Student: The target is N-carbamoyl-L-amino acid amidohydrolase from Gammaproteobacteria.

Target sequence: MSKSPYLKNHNRLGNVISAIQVMGKYGFYKLDYAGWAMRITGDENNADYWKTIFEEHPEFFRVDGEGKKVSLAWRRSYRKRYNVDEQRDLSFQEFNALNDEEKKRISRTPLSGEEITVLIQTAIELHSRAIEQNKEYRWLSNPLLSILGGVLAAFIGWLAKG

Starting minibinder: SKLKLKIIFLLEFAFMPRKDQDKFIEYVKNNPEYRKIYDFFFNEDDDDSNFTQEEVLEILQKGVKVVKAFAAEQAYKRYILGQ

Backbone model:
């Protein structure tokens, strides 16, 4: 059984939390991997590192159909009416009056502090669950117990033949 | 409320194993009855969906029912059928 993504390294939970905070509050809801790497860490050269994180956590992150951009999935709770430059939602009339160039600056509303808190608490809970499941696996995968189990199975198999 | 339903959906989806999450996404994507759930939660290419507030509530209510039923079915397969 493969190891939980949360346990692949000690920084994973922190990385997921940082991504949730940045991707939840940034004006544009969708950027490429280098764009998010720059916004989260200040270093666009970390794109491959963040690509791995986003792809391993589909509970929070969605890659677009072209495989080029990624968003925090919860941002889809809001319609695309947020003017990034004015930092406000447009009315239906205001949005429909925009030309195509102006519509390039329209995004989905950033998440509230409450929404971000819920997502972070969920990530912490998933990490805690992964730790508890790993403790159960460590106990069951003890080499001595595995050896004893194999010996018992062989003995039982020998008895069934007799 | 809509916020409560979104939270319930997120928790039900997030607590499924990755394999089941992937299966669930394909299930709602490819089932016409559940396509609106896919479009609302998962379809990054659908920027112009124009759900009314009444439709959003219906999608959330149905989404919670569907994800709970799906998670239970996968748990049944794993626990009882050894799959």
């Amino acid at each position: 059984m493969s190891k939980s993504p949360y346990l692949k390294n000690h920084n994973r939970l922190g990385n997921v939390i940082s991504a949730i905070q940045v991707m939840g509050k940034y004006g544009f809801y969708k950027l490429d991997y280098a764009g998010w790497a720059m916004r989260i860490t200040g270093d666009e050269n970390n794109a491959d590192y963040w690509k791995t994180i986003f792809e391993e956590h589909p509970e929070f992150f969605r890659v677009d159909g072209e495989g080029k951009k990624v968003s925090l999935a919860w941002r889809r709770s809001y319609r695309k009416r947020y003017n990034v430059d004015e930092q406000r939602d447009l009315s239906f009339q205001e949005f429909n009056a925009l030309n195509d160039e102006e519509k390039k600056r329209i995004s989905r509303t950033p998440l509230s502090g409450e929404e971000i808190t819920v997502l972070i608490q969920t990530a912490i809970e998933l990490h805690s669950r992964a730790i508890e499941q790993n403790k159960e696996y460590r106990w069951l995968s003890n080499p001595l117990l595995s050896i004893l189990g194999g010996v018992l199975a062989a003995f039982i198999g020998w008895l069934a033949k007799g | 409320s809509k916020l409560k339903l979104k939270i319930i959906f997120l928790l039900e989806f997030a607590f499924m194993p990755r394999k089941d999450q992937d299966k669930f996404i394909e299930y709602v994507k490819n089932n016409p009855e559940y396509r609106k759930i896919y479009d609302f939660f998962f379809n990054e290419d659908d920027d112009d969906s124009n759900f009314t507030q009444e439709e959003v509530l219906e999608i959330l209510q149905k989404g919670v029912k569907v994800v709970k039923a799906f998670a239970a079915e996968q748990a049944y397969k794993r626990y009882i059928l050894g799959q």

All structures and outcomes here are computed predictions, not measurements. What does replacing the binder's Arg18 with Lys do?

Tutor: The starting binder has no reliable placement, so Arg18 has no assignable partners. The variant scores about level, and Lys18 finds no consistent contact. The start remains the reference, the best design so far, on which each round builds.

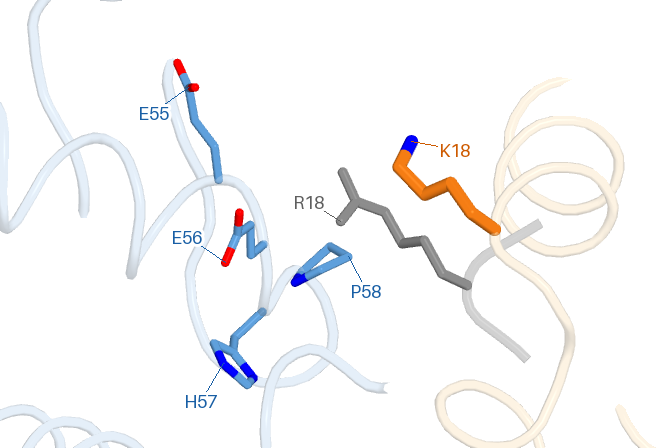
Arg18 to Lys near target Glu55 and Pro58, with the old side chain gray, the new one orange and target residues blue. Dashes in these pictures mark polar contacts in a single prediction; the text goes by what most predictions agree on, which may be fewer bonds.

Student: And Phe51 to Asp, in a loop?

Tutor: Phe51's partners are equally uncertain. Computed binding is essentially unchanged, and the binder is still not reliably placed.

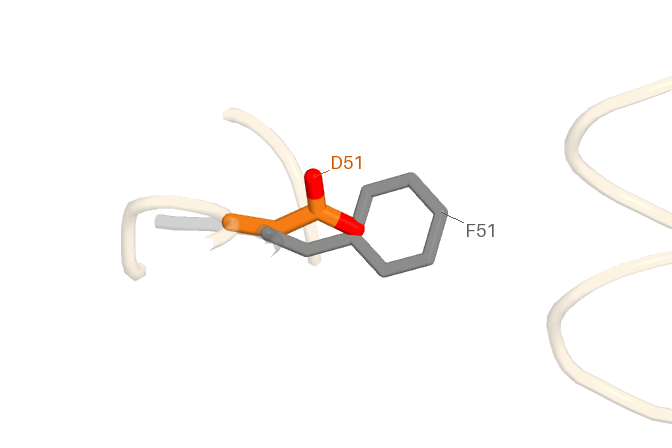
Phe51 to Asp, with the old binder overlaid on the new pose.

Student: What about Ile7 to Gln, in helix 1?

Tutor: Ile7 has no defined contacts either. The modelled interface improves, making this the reference. Gln7 rests against target Val118 and hydrogen-bonds to Thr122, so this partly polar spot may suit an amide better than a branched hydrocarbon.

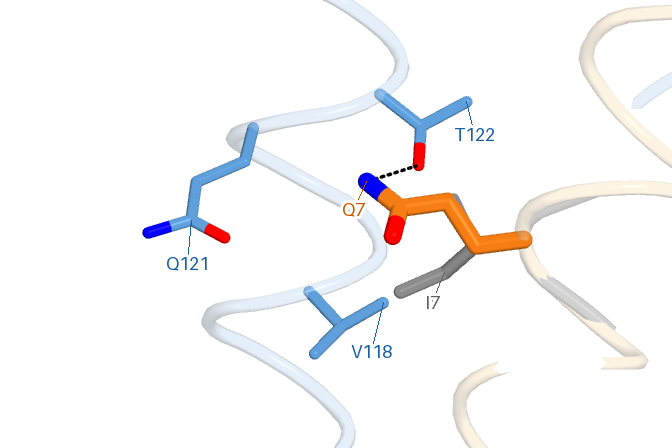
Ile7 to Gln near target Val118 and Thr122, with the old binder overlaid on the new pose.

Student: Phe40 to Trp, Glu44 to Gln and Asp46 to Trp together?

Tutor: Phe40, in helix 3, lies against target Arg76 and Ser77. In the following loop, Glu44 touches target Asp64 and Gly65, while Asp46 hydrogen-bonds to target Tyr29 and forms salt bridges with Lys30, Arg76 and Arg108. The predicted loss is large, and the binder has no dependable pose. Removing acids and adding bulk beside a basic patch is a plausible cause, though no single replacement can be blamed.

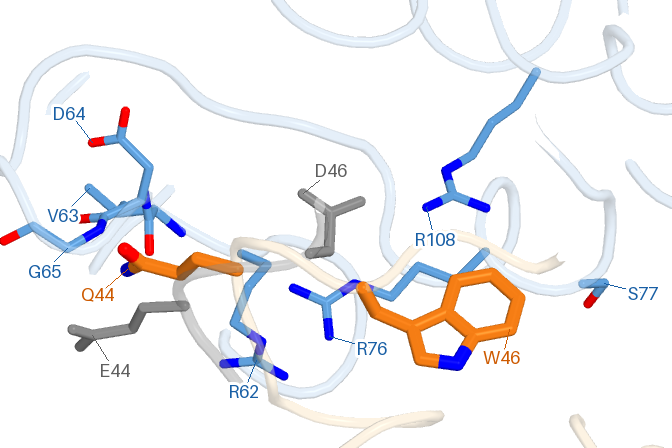
Glu44 to Gln and Asp46 to Trp, overlaid on the earlier pose near target Asp64, Arg76 and Arg108.

Student: How does Asn43 to Tyr fare?

Tutor: This loop residue's backbone hydrogen-bonds to target Arg76. The variant scores below the reference. Tyr43 keeps that bond, but salt bridges from binder Lys6 to target Glu115 and binder Asp46 to target Arg108 disappear. Perhaps the ring disturbs how the loop sits.

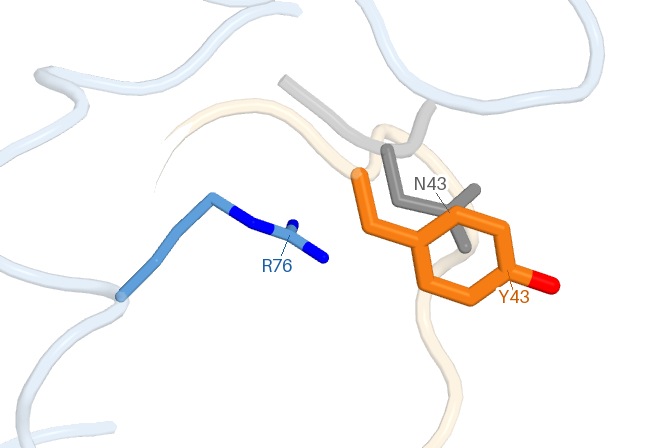
Asn43 to Tyr beside target Arg76.

Student: Phe15 to Met, Asp46 to Tyr and Asn50 to Asp?

Tutor: Phe15, in helix 1, touches target Arg129, and Asp46 holds the basic patch. Loop residue Asn50 meets target Arg79 and the Lys80 backbone. Computed binding goes down. In a shifted pose, Met15 reaches target Leu126 and Arg129, Tyr46 only grazes target Arg76, and Asp50 has no stable partner. Losing Asp46's charge is a likely contributor.

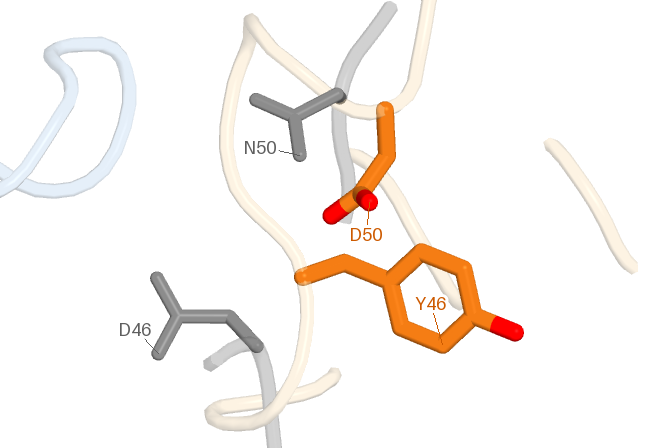
Asp46 to Tyr and Asn50 to Asp, with the old binder overlaid on the new pose.

Student: What does Glu44 to Val do alone?

Tutor: Glu44 lies against target Asp64 and Gly65. The modelled interface deteriorates. Val44 touches target Arg62 and Asp64 and bonds through its backbone to Arg76, while binder Asp46 loses target Tyr29. A branched, nonpolar residue may reshape this polar loop unfavorably.

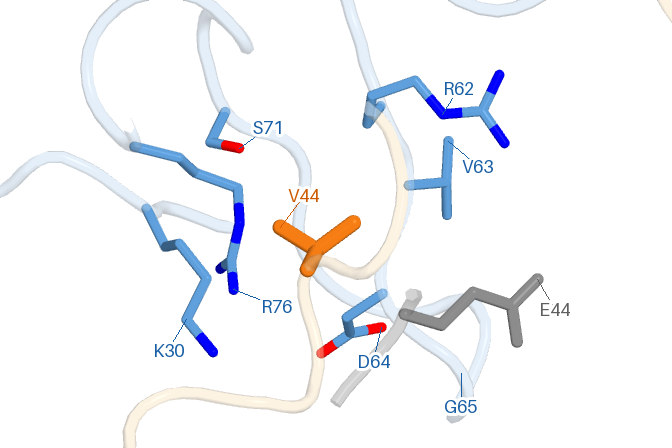
Glu44 to Val near target Arg62, Asp64, Gly65 and Arg76.

Student: And Lys6 to Leu, in helix 1?

Tutor: Lys6 leans on target Trp74, hydrogen-bonds to Ser77 and pairs with Glu115. The replacement brings a large predicted gain and becomes the reference. Leu6 keeps only the Trp74 contact, and binder Phe40 now reaches that ring too. Covering tryptophan with hydrocarbon probably outweighs the salt bridge, since burying a charge is costly.

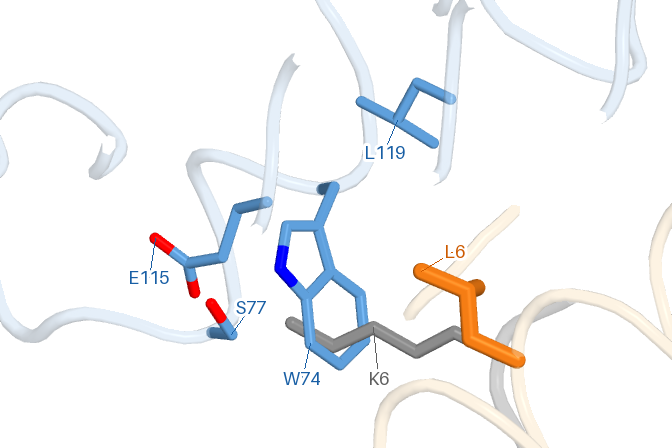
Lys6 to Leu near target Trp74, Ser77 and Glu115.

Student: What about Leu3 to Gln, a turn away?

Tutor: Leu3 nestles among target Trp74, Glu114, Glu115 and Val118. This variant scores far below the reference. Gln3 retains only Val118, suggesting that the position needs nonpolar packing.

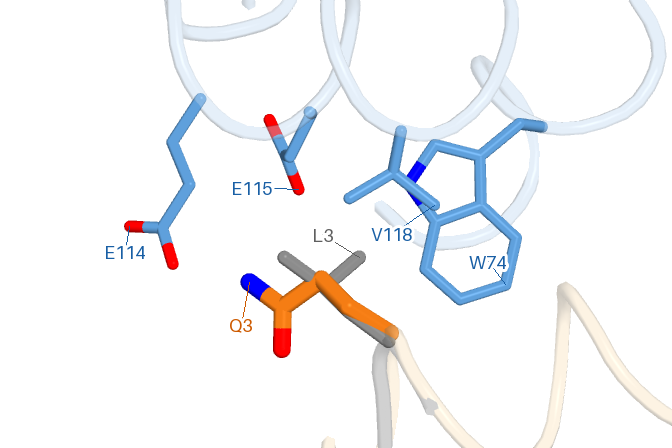
Leu3 to Gln near target Trp74, Glu114, Glu115 and Val118.

Student: Asn50 to Asp by itself?

Tutor: Asn50 touches target Arg79 and hydrogen-bonds to the Lys80 backbone. Computed binding holds steady, so the reference stays. Asp50 keeps Arg79 and trades the hydrogen bond for a salt bridge to target Arg108, apparently an even exchange.

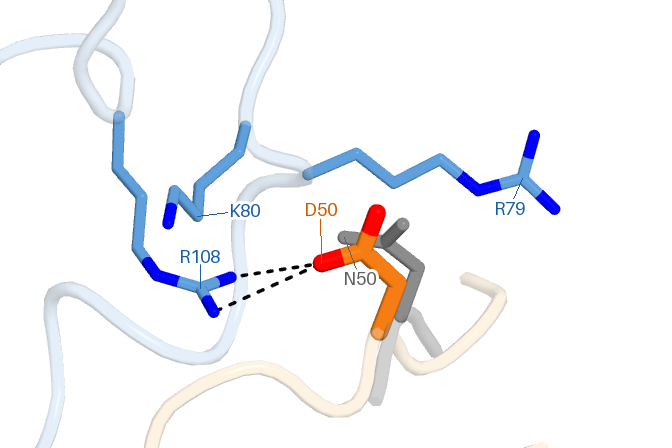
Asn50 to Asp near target Arg79, Lys80 and Arg108.

Student: Arg18 to Leu, Asp46 to Asn and Asn50 to Thr?

Tutor: Arg18, in helix 2, meets target Pro58 and the Glu55 backbone. Asp46 now has its salt bridge with target Arg76, and Asn50 sits as before. The round gives a predicted loss. Leu18 touches target Pro5 and Thr50 keeps target Arg79, but Asn46 has no lasting contact. Since asparagine resembles aspartate in size, charge may be what matters, although this round cannot isolate it.

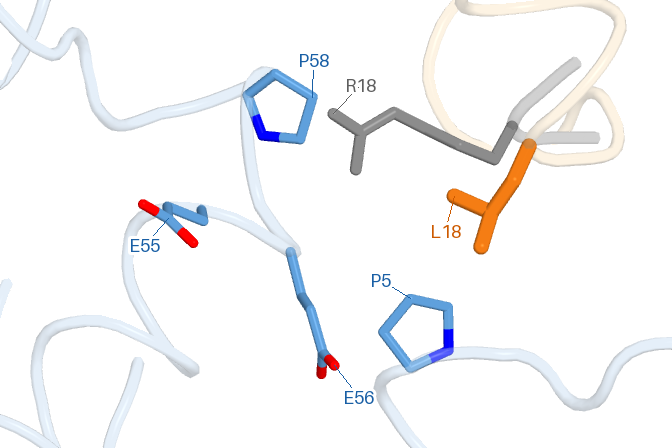
Arg18 to Leu near target Pro5, Glu55 and Pro58.

Student: How about Phe15 to Asn?

Tutor: Phe15 rests on target Arg129 and Gln133. The variant scores level with the reference and is not kept. Asn15 hydrogen-bonds to Gln133, which may offset the lost packing.

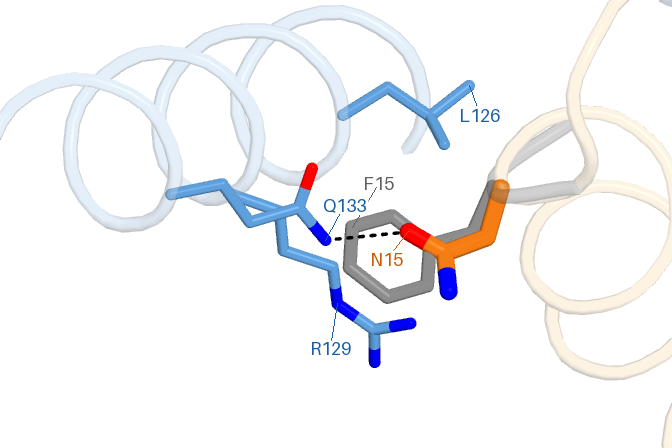
Phe15 to Asn near target Leu126, Arg129 and Gln133.

Student: Gln7 to Gly, Phe15 to Ser and Asn50 to Asp?

Tutor: Gln7 hydrogen-bonds to target Thr122, and the others sit as described. There is no clear predicted change, and the reference stands. Gly7 scarcely reaches the target, Ser15 bonds to target Arg129, and Asp50 adds a salt bridge to target Arg108. Either these compensate, or the earlier gain at position 7 owes more to removing isoleucine than to adding glutamine.

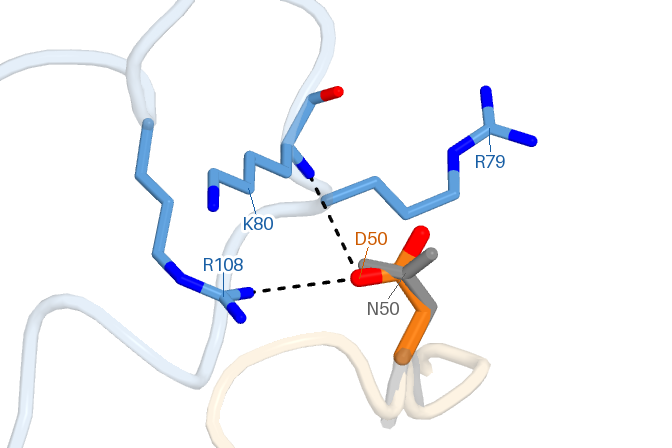
Asn50 to Asp beside target Arg79, Lys80 and Arg108.

Student: Leu6 to His, Leu11 to Met and Phe40 to Met?

Tutor: Leu6 and Phe40 share target Trp74, while Leu11, in helix 1, lies among target Thr122, Glu125, Leu126 and Arg129. The modelled interface deteriorates. His6 and Met11 keep their partners, but Met40 loses target Arg76 and Ser77, the pose moves, and binder Leu3 leaves Trp74. A more polar residue at position 6 could be responsible, as could the flexible methionines.

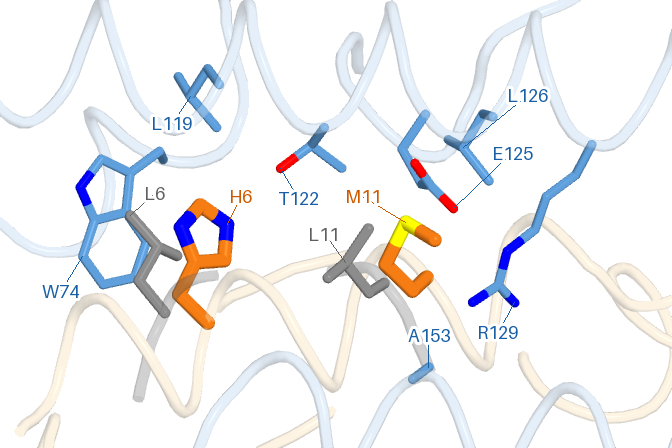
Leu11 to Met and Leu6 to His near target Trp74, Thr122, Leu126 and Arg129.

Student: And Ser49 to Trp, in the loop?

Tutor: Ser49 bonds to target Arg108 through its own backbone. Computed binding stays about the same, leaving the reference in place. Trp49 keeps that bond while nearby contacts reshuffle, so the side chain seems to matter little.

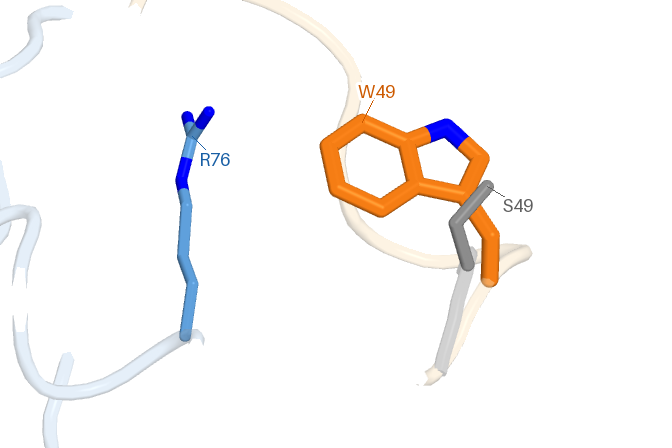
Ser49 to Trp near target Arg76.

Student: Ala14 to Gly, Phe40 to Leu and Ser49 to Val?

Tutor: Ala14, in helix 1, touches target Glu59 and Leu126. Phe40 meets target Trp74, Arg76 and Ser77, and Ser49 has its backbone bond. Computed binding goes up, and this becomes the reference. Gly14 only brushes its partners, Val49 keeps the bond, and Leu40 holds Arg76 and Ser77 while binder Phe41 takes over at Trp74. Smaller residues may let the helices settle differently, but the contacts do not show which replacement helps.

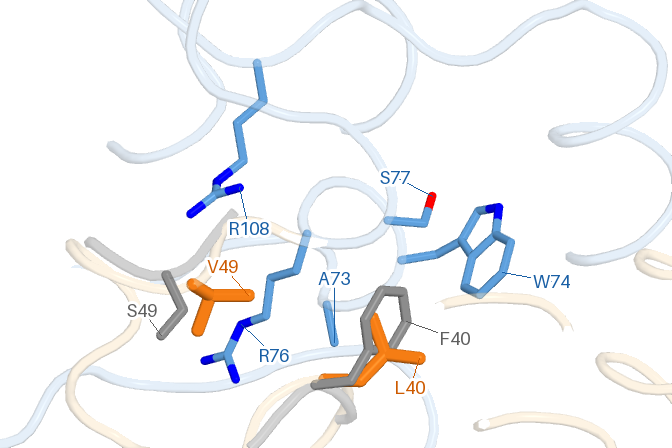
Phe40 to Leu and Ser49 to Val near target Trp74, Arg76, Ser77 and Arg108.

Student: Which design is best overall?

Tutor: That one, which scores far above the start and has a confidently predicted interface. It carries Lys6 to Leu, Ile7 to Gln, Ala14 to Gly, Phe40 to Leu and Ser49 to Val.

Final sequence: SKLKLLQIFLLEFGFMPRKDQDKFIEYVKNNPEYRKIYDLFFNEDDDDVNFTQEEVLEILQKGVKVVKAFAAEQAYKRYILGQ

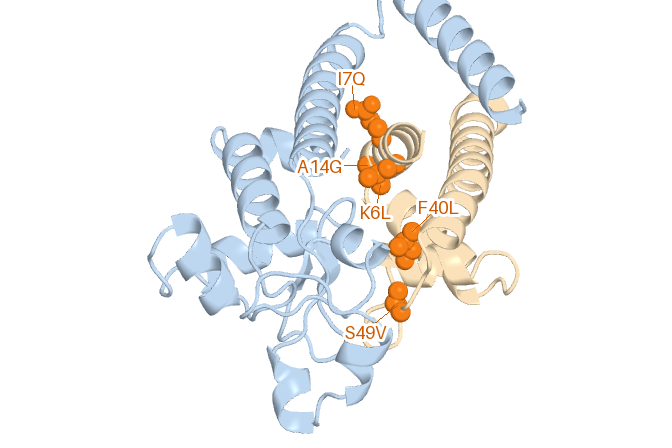
The final complex, with the target pale blue, the binder pale orange and side chains that differ from the start as orange spheres.

Student: So what does this target want from a binder?

Tutor: The predictions favor nonpolar cover for target Trp74, supplied by binder Leu6, Phe41, Val56 and Leu60. Along helix 1, Leu3 sits against target Val118, and Leu11 against target Leu126. They also favor an acidic binder loop, with Glu44 retained and Asp46 and Asp47 facing the target's basic patch of Lys30, Lys80 and Arg108.

Binder positions 15, 49 and 50 look tolerant, and leucine fits at 40. Avoid glutamine at 3, lysine at 6, tyrosine at 43 and valine at 44, and prefer glutamine to isoleucine at 7. Keep Asp46 too: every variant lacking it scores below its reference, though always alongside other replacements.